# Substitutions in a minibinder against a RelA/SpoT domain-containing protein

The target is a RelA/SpoT domain-containing protein from Pseudomonadota.

Target sequence: MKISKAVRDAYAHNEERYLRLQDEVTLTLKSRVEESHWFFLGRVKKLESFALKIETGRVDDITAPDDFFGCTIVVPNALALPAAEALVLEHYDFKKRRPSSDTETHKPPHSFVFDDIRMYVTRRDTISGRNGDLTGLPFEVQIKTILQHAWTIATHDLVYKSDAVSWSKERIAFQVKAMLEHAEIAIAEAPNLAASRSVAKQDASTVQLEEVITQVVAFWQADQLPKDVKRLATSVVDLLNTCDLKADSLTAILAAERDRLGSIALNLSPYAFTLQALANSGTAAFEEKFKRRHVRTKVVIHADMEVPQWMKDGHARIRVL

Starting binder sequence: SDEEEREFLEAAAGLIRLLFRALEEPTPDSPAIMRRAMALLIEMATNPSTEAMRAAQRFLRSV

The predicted pose of the binder on its target:
């Protein structure tokens, strides 16, 4: 590609300032973007890309191009897009946005180019006066989702190849983009979907488990519980079901055993304490319920437990440690 | 780190390339491959993490 002296001189004039701008914007934005667990990418335009843009008449001011430095913020999904825009505007002065608002697009409905956000901003005056010649320099910030950016990476060879006459490859690219747009909508609307009556249904076993988890977390301090509270609660549900008890009985049964002992027996695991509490509860009728013919529940007892004598006397489904 | 972030985005792009291949050269396994690839992409977009990336990488190696 042949590049005129005027274009080379304009590029050289801009490059030094925009490299300093890149360093400054990176220092300002990258740490803030990483605090949110987002991604930051930045680049200064290459000479050939600059020359091509000038040749096509897409540059309004050759001495301060809007996109000589460009960066990209990648957010997880569309829910985070407003927060990313707000971050950019916290640090830089607004110049222009494409699209002008969230409700506008210039793309026809059959187009599959993502309508990513492009913000054109200018560098503010600094209180220190450092790099004062950078004041007012415009630059581009693109804001994309993970799916939008990954699609761009994945399709780079498809877009770059000159054999775009492959109808089947374009058709497949359309199908994949439609799947990603559907996924983006589903992710963004998940809070509304979770509240809808058609999705918010729960079965009785899920409700029971949630109720047991709530009571277990309320009865013990967090450092007294295992890391996997759900597994503990599942085992407690099995004990309650053995006794034909509802989850709302659990706290009263635990409290009665704590009051009988004068304290929570911290030498016992939460499961062992719960078993002991059920075994000593008159409400649970544990001996009668456990001994029924259809019951397959197996339990372990040990010397530190204060359980009724019938459990110590032995049973096929009780193991003594 | 910058390298882990690049790996994350490349893993997501790899899953998207896998969707292209599953549609371009379909096999009896293509529907299962596409369902798993989409599930991994949604997980990466909902809860980006090293775990999500490594699950994607393991799946990409398995196909």
């Amino acid at each position: 590609m042949k590049i005129s002296k005027a274009v080379r001189d304009a590029y050289a004039h801009n490059e030094e300032r925009y490299l300093r701008l890149q360093d400054e914007v990176t220092l300002t934005l990258k740490s803030r973007v990483e605090e949110s667990h987002w991604f930051f990418l930045g680049r200064v335009k290459k000479l050939e890309s600059f020359a091509l843009k000038i040749e096509t008449g897409r540059v309004d001011d050759i001495t301060a191009p809007d996109d000589f430095f460009g960066c990209t913020i990648v957010v997880p999904n569309a829910l985070a897009l407003p927060a990313a825009e707000a971050l950019v505007l916290e640090h830089y002065d607004f110049k222009k946005r494409r699209p002008s608002s969230d409700t506008e697009t210039h793309k026809p409905p059959h187009s599959f180019v993502f309508d990513d956000i492009r913000m054109y901003v200018t560098r503010r005056d600094t209180i220190s006066g450092r790099n004062g010649d950078l004041t007012g320099l415009p630059f581009e910030v693109q804001i994309k989702t993970i799916l939008q950016h990954a699609w761009t990476i994945a399709t780079h060879d498809l877009v770059y190849k000159s054999d775009a006459v492959s109808w089947s490859k374009e058709r497949i690219a359309f199908q994949v983009k439609a799947m990603l747009e559907h996924a983006e909508i589903a992710i963004a609307e998940a809070p509304n979907l979770a509240a809808s009556r058609s999705v918010a249904k729960q079965d009785a076993s899920t409700v029971q488990l949630e109720e047991v988890i709530t009571q277990v977390v309320a009865f013990w301090q967090a450092d007294q519980l295992p890391k996997d509270v759900k597994r503990l609660a599942t085992s407690v549900v099995d004990l309650l079901n053995t006794c034909d008890l509802k989850a709302d009985s659990l706290t009263a049964i635990l409290a009665a055993e704590r009051d009988r002992l004068g304290s929570i027996a911290l030498n016992l695991s939460p499961y062992a304490f719960t078993l002991q509490a059920l075994a000593n509860s008159g409400t649970a009728a544990f001996e009668e319920k456990f001994k029924r013919r259809h019951v397959r529940t197996k339990v372990v007892i040990h010397a530190d437990m204060e359980v009724p004598q019938w459990m110590k006397d032995g049973h096929a489904r009780i193991r003594v440690l | 780190s910058d390298e882990e972030e690049r790996e994350f985005l490349e893993a997501a792009a790899g899953l998207i390339r896998l969707l292209f291949r599953a549609l371009e050269e379909p096999t009896p396994d293509s529907p299962a491959i596409m369902r798993r690839a989409m599930a991994l992409l949604i997980e990466m977009a909902t809860n980006p993490s090293t775990e999500a990336m490594r699950a994607a990488q393991r799946f990409l190696r398995s196909v």

All structures and effects on binding described here are computed predictions, not measurements.

## Ala12Leu

My expectation is that Ala12Leu greatly weakens binding relative to the starting design, our initial reference. Ala12, in the binder's first helix, only grazes target Ile146 and Ala150, and with leucine the binder can no longer be placed reliably. Light contact need not mean spare room: the larger side chain may simply not fit. The substitution is dropped.

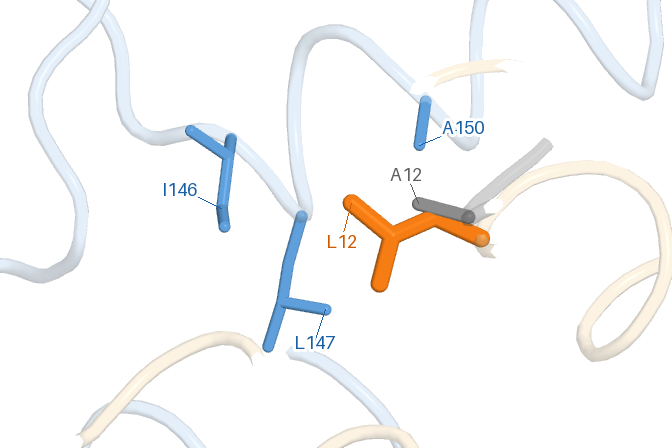
Ala12Leu, with the old side chain in gray, the new one in orange, and target Ile146, Leu147 and Ala150 in blue. Only one of the repeated predictions is pictured each time, with dashes for its possible hydrogen bonds; the description keeps to bonds found in a majority of the models.

## Ala13Met + Leu19Glu + Phe20His + Leu23Tyr

Against this target, Ala13Met + Leu19Glu + Phe20His + Leu23Tyr is predicted to be strongly unfavorable. The original first-helix residues cover a largely hydrophobic stretch of the target, including Ile153, Ala154, Ile172 and Val176. The variant has no dependable binding position and is discarded. Burying charged or polar groups here could be costly, though no single substitution can be blamed.

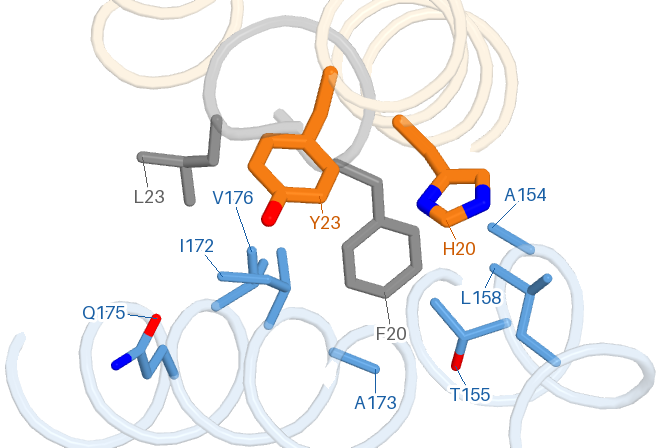
Phe20His and Leu23Tyr near target Ala154, Leu158, Ile172 and Val176.

## Phe8Tyr + Glu24Asn

The binder is changed by Phe8Tyr + Glu24Asn, and what follows is a predicted impairment of binding. In the reference, binder Phe8 rests against target Phe39 and Ile146, while Glu24, at the helix's other end, meets target Ile172. The variant's placement is too uncertain to show what replaces these contacts, and the reference stays.

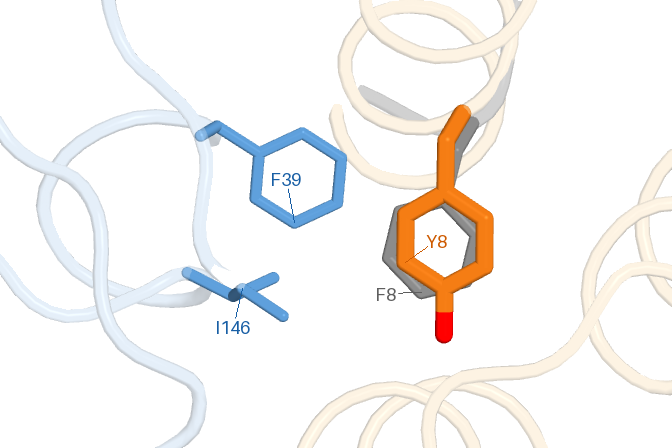
Phe8Tyr beside target Phe39 and Ile146.

## Leu23Gln

Within the binder, Leu23Gln greatly increases predicted affinity for the target. Both side chains, late in the first helix, lie against target Ile172, so the contacts do not explain the gain. Perhaps a polar amide suits this end of the interface better than leucine does. This variant becomes the reference.

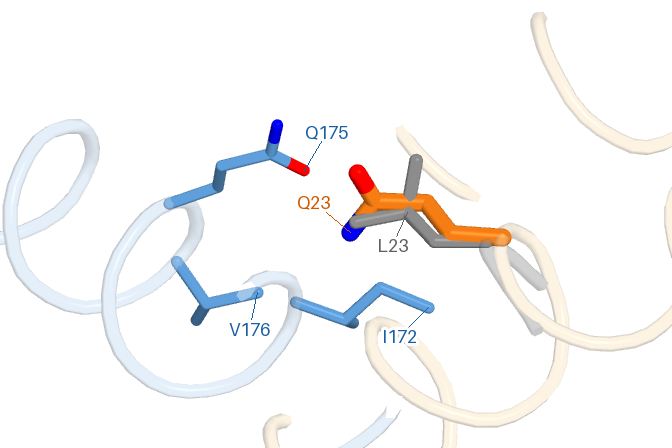
Leu23Gln with target Ile172, Gln175 and Val176.

## Glu5Thr + Leu9Phe + Pro26Gly + Thr27Gly

Glu5Thr + Leu9Phe + Pro26Gly + Thr27Gly is modelled as an improvement. Binder Leu9 touches target Phe39 and His149, and the larger phenylalanine also reaches Val74, Ile146 and Ile153. Binder Thr5 keeps the contact with target Phe39 while removing a negative charge near target Glu34. Loop positions 26 and 27 make no lasting contact before or after.

Elsewhere, binder Gln23 gains a hydrogen bond to target Gln175, and binder Thr46 meets target Ile187. Fuller packing and less repulsion plausibly explain the result, but their shares cannot be separated. All four substitutions enter the reference.

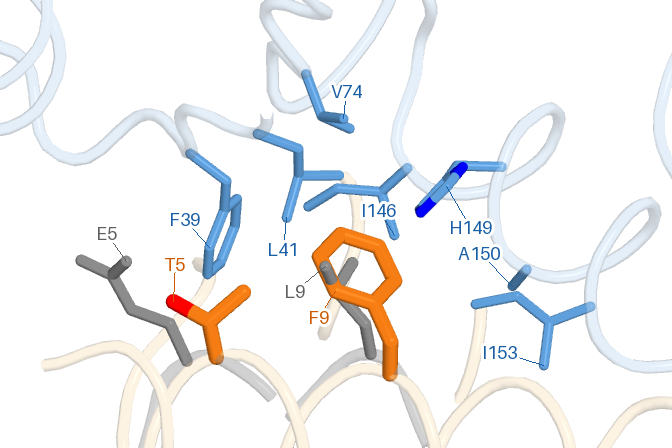
Leu9Phe and Glu5Thr with target Phe39, Val74, Ile146, His149 and Ile153.

## Thr46Ile

My prediction is that Thr46Ile leaves binding about unchanged. Threonine and isoleucine at this second-helix position both lean on target Ile187, and the more hydrophobic side chain finds no new partner. The reference keeps threonine.

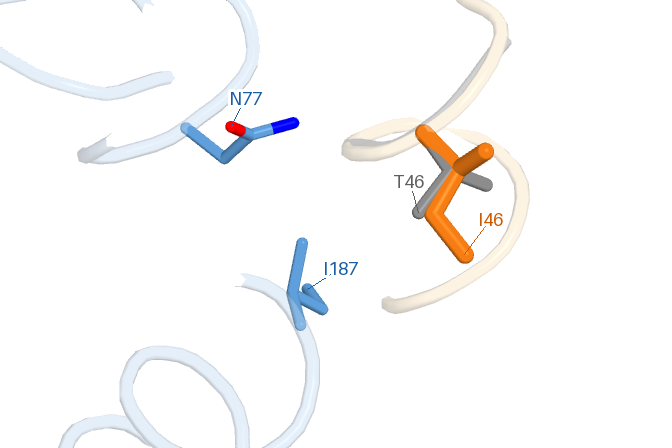
Thr46Ile near target Asn77 and Ile187, with the old binder laid onto the new pose.

## Leu19Trp + Thr46Ser

For binding, Leu19Trp + Thr46Ser is computed to be highly unfavorable. Tryptophan keeps leucine's contact with target Val176 and adds Met179, while serine only skims target Asn77 and Ile187. Meanwhile, binder Phe20 loses target Ala154 and Ala173, and binder Gln23 loses target Ile172. The bulky ring may push its neighbours away, although serine could also contribute. Neither is kept.

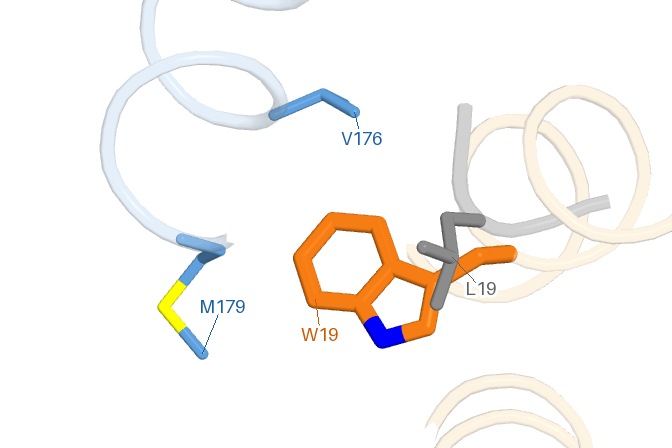
Leu19Trp beside target Val176 and Met179.

## Phe9Tyr

Changing the binder by Phe9Tyr brings a predicted loss of binding strength. The ring still meets target Phe39, Val74, Ile146 and His149 but gives up Ile153, and neighbouring binder Phe8 loses target Phe39. The added hydroxyl seems poorly suited to this mostly nonpolar patch, so Phe9 stays.

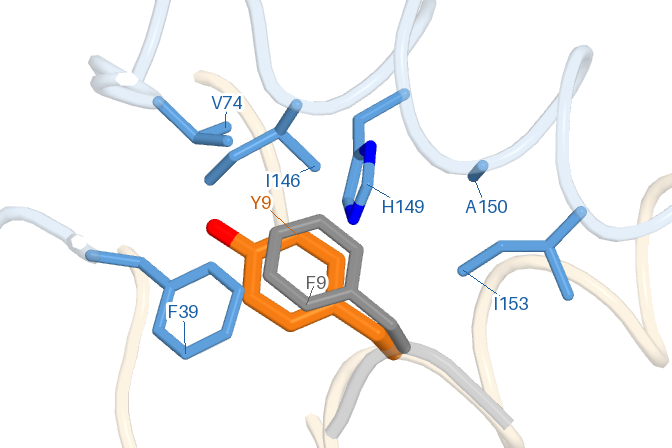
Phe9Tyr among target Phe39, Val74, Ile146, His149 and Ile153.

## Thr5Glu + Phe9Leu + Gln23Leu + Gly27Thr

Together, Thr5Glu + Phe9Leu + Gln23Leu + Gly27Thr sharply decrease the binder's computed affinity. Each restores a starting residue. Glu5 again sits near the like charge of target Glu34, Leu9 falls short of target Val74, Ile146 and Ile153, and Leu23 cannot form the hydrogen bond to target Gln175. This supports the earlier substitutions as a group, and the reference retains them.

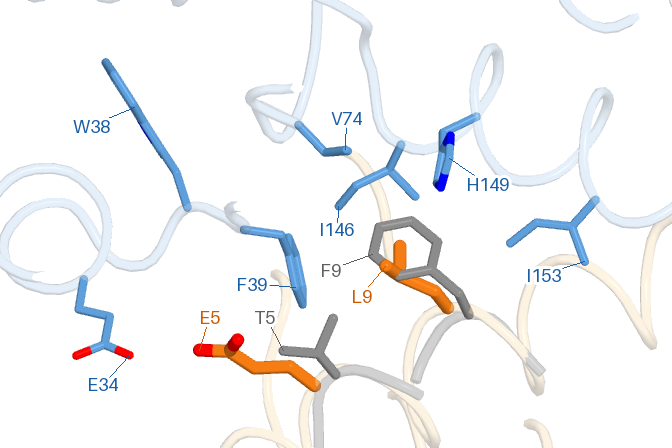
Phe9Leu and Thr5Glu with target Glu34, Phe39, Val74, His149 and Ile153.

## Ile16Tyr + Pro48Leu

The forecast for Ile16Tyr + Pro48Leu is a severe impairment. Binder Ile16 nestles among target Ala150, Trp151, Ala154 and Leu180, while Pro48, in the loop after the second helix, touches target Pro76 and Ile146. No trustworthy arrangement emerges for the variant, which is set aside. Tyrosine may overfill its site, or losing proline may loosen the loop.

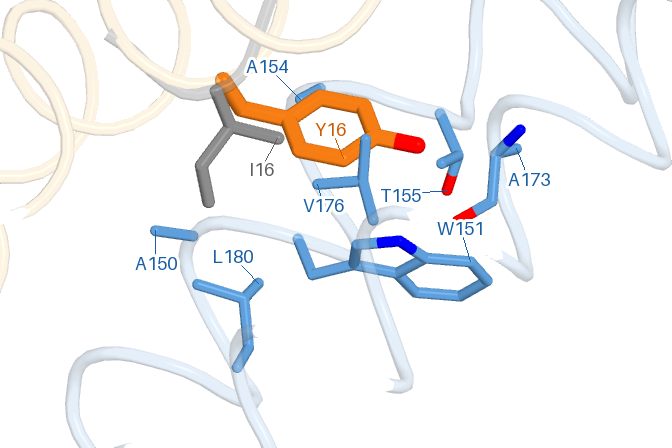
Ile16Tyr near target Ala150, Trp151, Ala154 and Leu180, with the variant laid onto the earlier design's pose.

## Arg17Gln + Leu19Ala + Gln23Val + Ala45Phe

I expect Arg17Gln + Leu19Ala + Gln23Val + Ala45Phe to weaken binding greatly. In the reference, the three first-helix residues contact target Ala154, Val176, Ile172 and Gln175. Binder Ala45 sits against target Leu147, with a backbone hydrogen bond to target Asn77. A phenyl ring could crowd that close approach, but the variant's position is unclear and so is the cause. The reference stands.

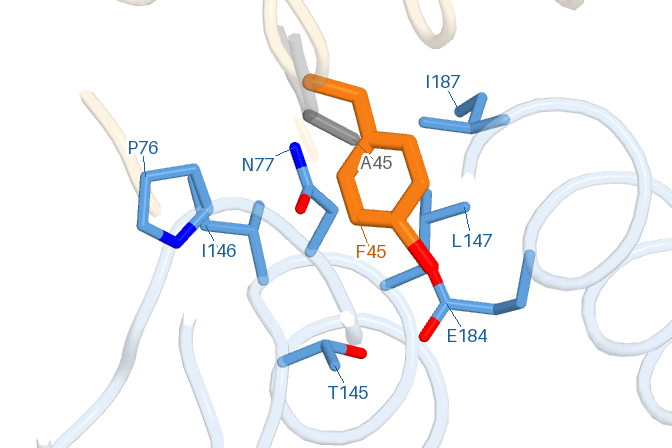
Ala45Phe with target Pro76, Asn77, Leu147 and Ile187.

## Ile16Leu

On this target, Ile16Leu is predicted to be unfavorable. Leucine touches the same target residues as isoleucine: Ala150, Trp151, Ala154 and Leu180. Nearby, binder Arg17 gains a hydrogen bond to the backbone of target Ile153, while binder Phe20 loses target Leu158. Since the two side chains are isomers, the site appears sensitive to shape, and Ile16 is retained.

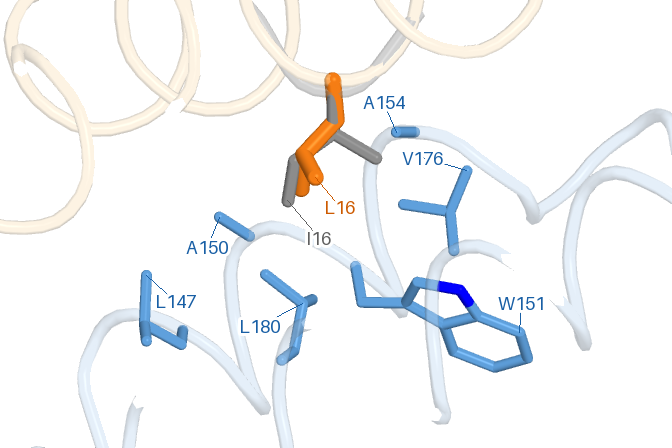
Ile16Leu among target Ala150, Trp151, Ala154 and Leu180.

## Phe20Leu + Met34Lys

The binder takes on Phe20Leu + Met34Lys, and the modelled result is enhanced binding. Leu20 keeps target Ile172, Ala173 and Val176 but gives up the ring's contacts with Trp151, Ala154, Thr155 and Leu158. In the second helix, Lys34 only brushes target Met179, where methionine sat firmly. Binder Gln23 now also reaches target Val176.

The contacts offer little explanation, since most of the changes are losses. Both substitutions are carried into the new reference.

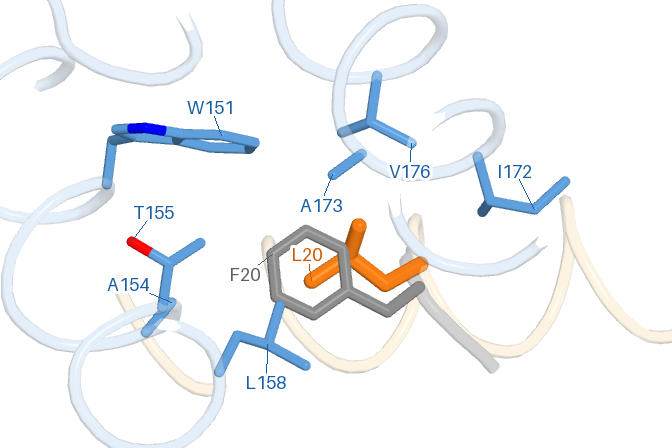
Phe20Leu with target Trp151, Leu158, Ile172, Ala173 and Val176.

## Leu20Phe + Gln23Ala + Pro31Glu + Thr46Ile

Within the binder, Leu20Phe + Gln23Ala + Pro31Glu + Thr46Ile does not appreciably alter predicted affinity. Phe20 regains target Trp151, Thr155 and Leu158, whereas Ala23 loses the hydrogen bond to target Gln175 and makes only faint contact. Binder position 31 has no consistent partner either way, and position 46 stays on target Ile187. Gains and losses may cancel, or each may be small. The reference is unchanged.

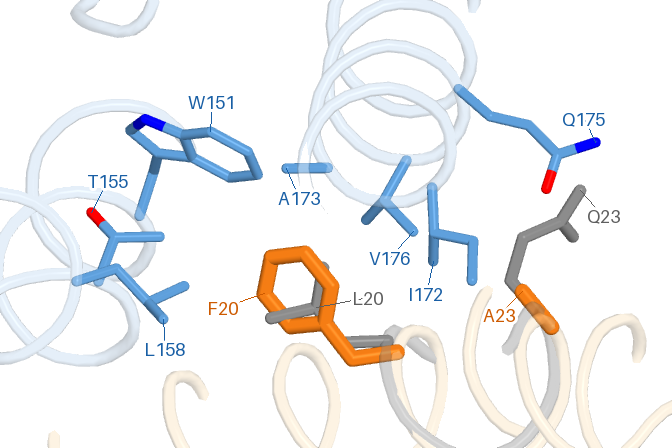
Leu20Phe and Gln23Ala with target Trp151, Leu158, Ile172, Gln175 and Val176.

## Asp2Glu + Ala12Met + Leu19Tyr + Gln23Thr

Asp2Glu + Ala12Met + Leu19Tyr + Gln23Thr is modelled as a major impairment. Binder Met12 presses against target Ile146 and Ala150, and Tyr19 adds target Met179. However, Glu2 loses the salt bridge to target Lys30, and Thr23 loses the hydrogen bond to target Gln175.

Binder Phe8, Ile16 and Leu41 also separate from target Ile146, Leu180 and Leu147, respectively. Added bulk may be wedging the surfaces apart, and none of these substitutions is kept.

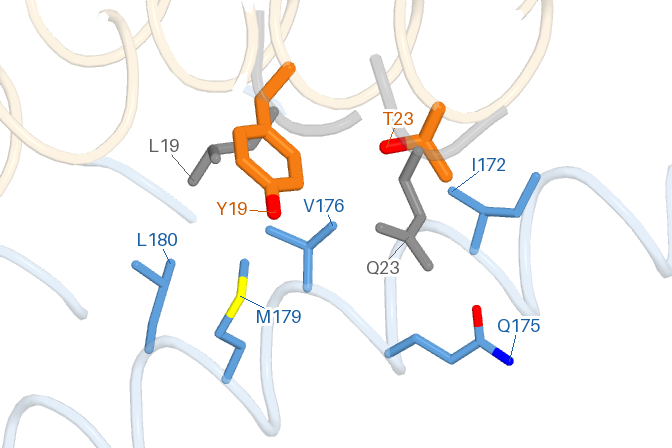
Gln23Thr and Leu19Tyr with target Ile172, Gln175, Val176 and Met179.

## The resulting design

The best design overall is the reference established by Phe20Leu + Met34Lys. It carries Glu5Thr + Leu9Phe + Phe20Leu + Leu23Gln + Pro26Gly + Thr27Gly + Met34Lys, has a confidently modelled interface, and is predicted to bind far better than the start.

Final binder sequence: SDEETREFFEAAAGLIRLLLRAQEEGGPDSPAIKRRAMALLIEMATNPSTEAMRAAQRFLRSV

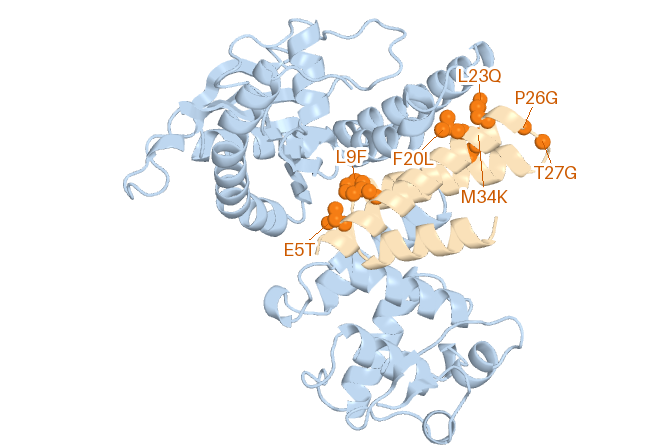
The whole final complex, with the target in pale blue, the binder in pale orange and side chains that differ from the start as orange spheres.

## What this target wants from a binder

The predictions favor a first helix with a closely fitted hydrophobic face. Binder Phe8 and Phe9 cover the patch around target Phe39 and Ile146, Ile16 fits beside target Trp151, and Leu19 and Leu20 meet target Val176. Phenylalanine at position 20 also appears workable in combination with other changes. From the second helix and following loop, binder Met38, Leu41, Ile42, Ala45 and Pro48 extend the nonpolar surface, with threonine or isoleucine serving at position 46.

Toward the ends of the first helix, the favored residues are polar. Glutamine in place of leucine at position 23 is the clearest single gain, though its hydrogen bond may not be the reason. Binder Asp2 and Glu24 form salt bridges with target Lys30 and Lys169, and neutral Thr5 avoids a like charge near target Glu34.

The predictions argue directly against leucine at binder positions 12 and 16 and tyrosine at position 9. Combined variants suggest, less firmly, avoiding large rings at positions 16, 19 and 45 and charge within the hydrophobic face. Overall, they favor side chains that fit without disturbing their neighbours over those that merely reach more of the target.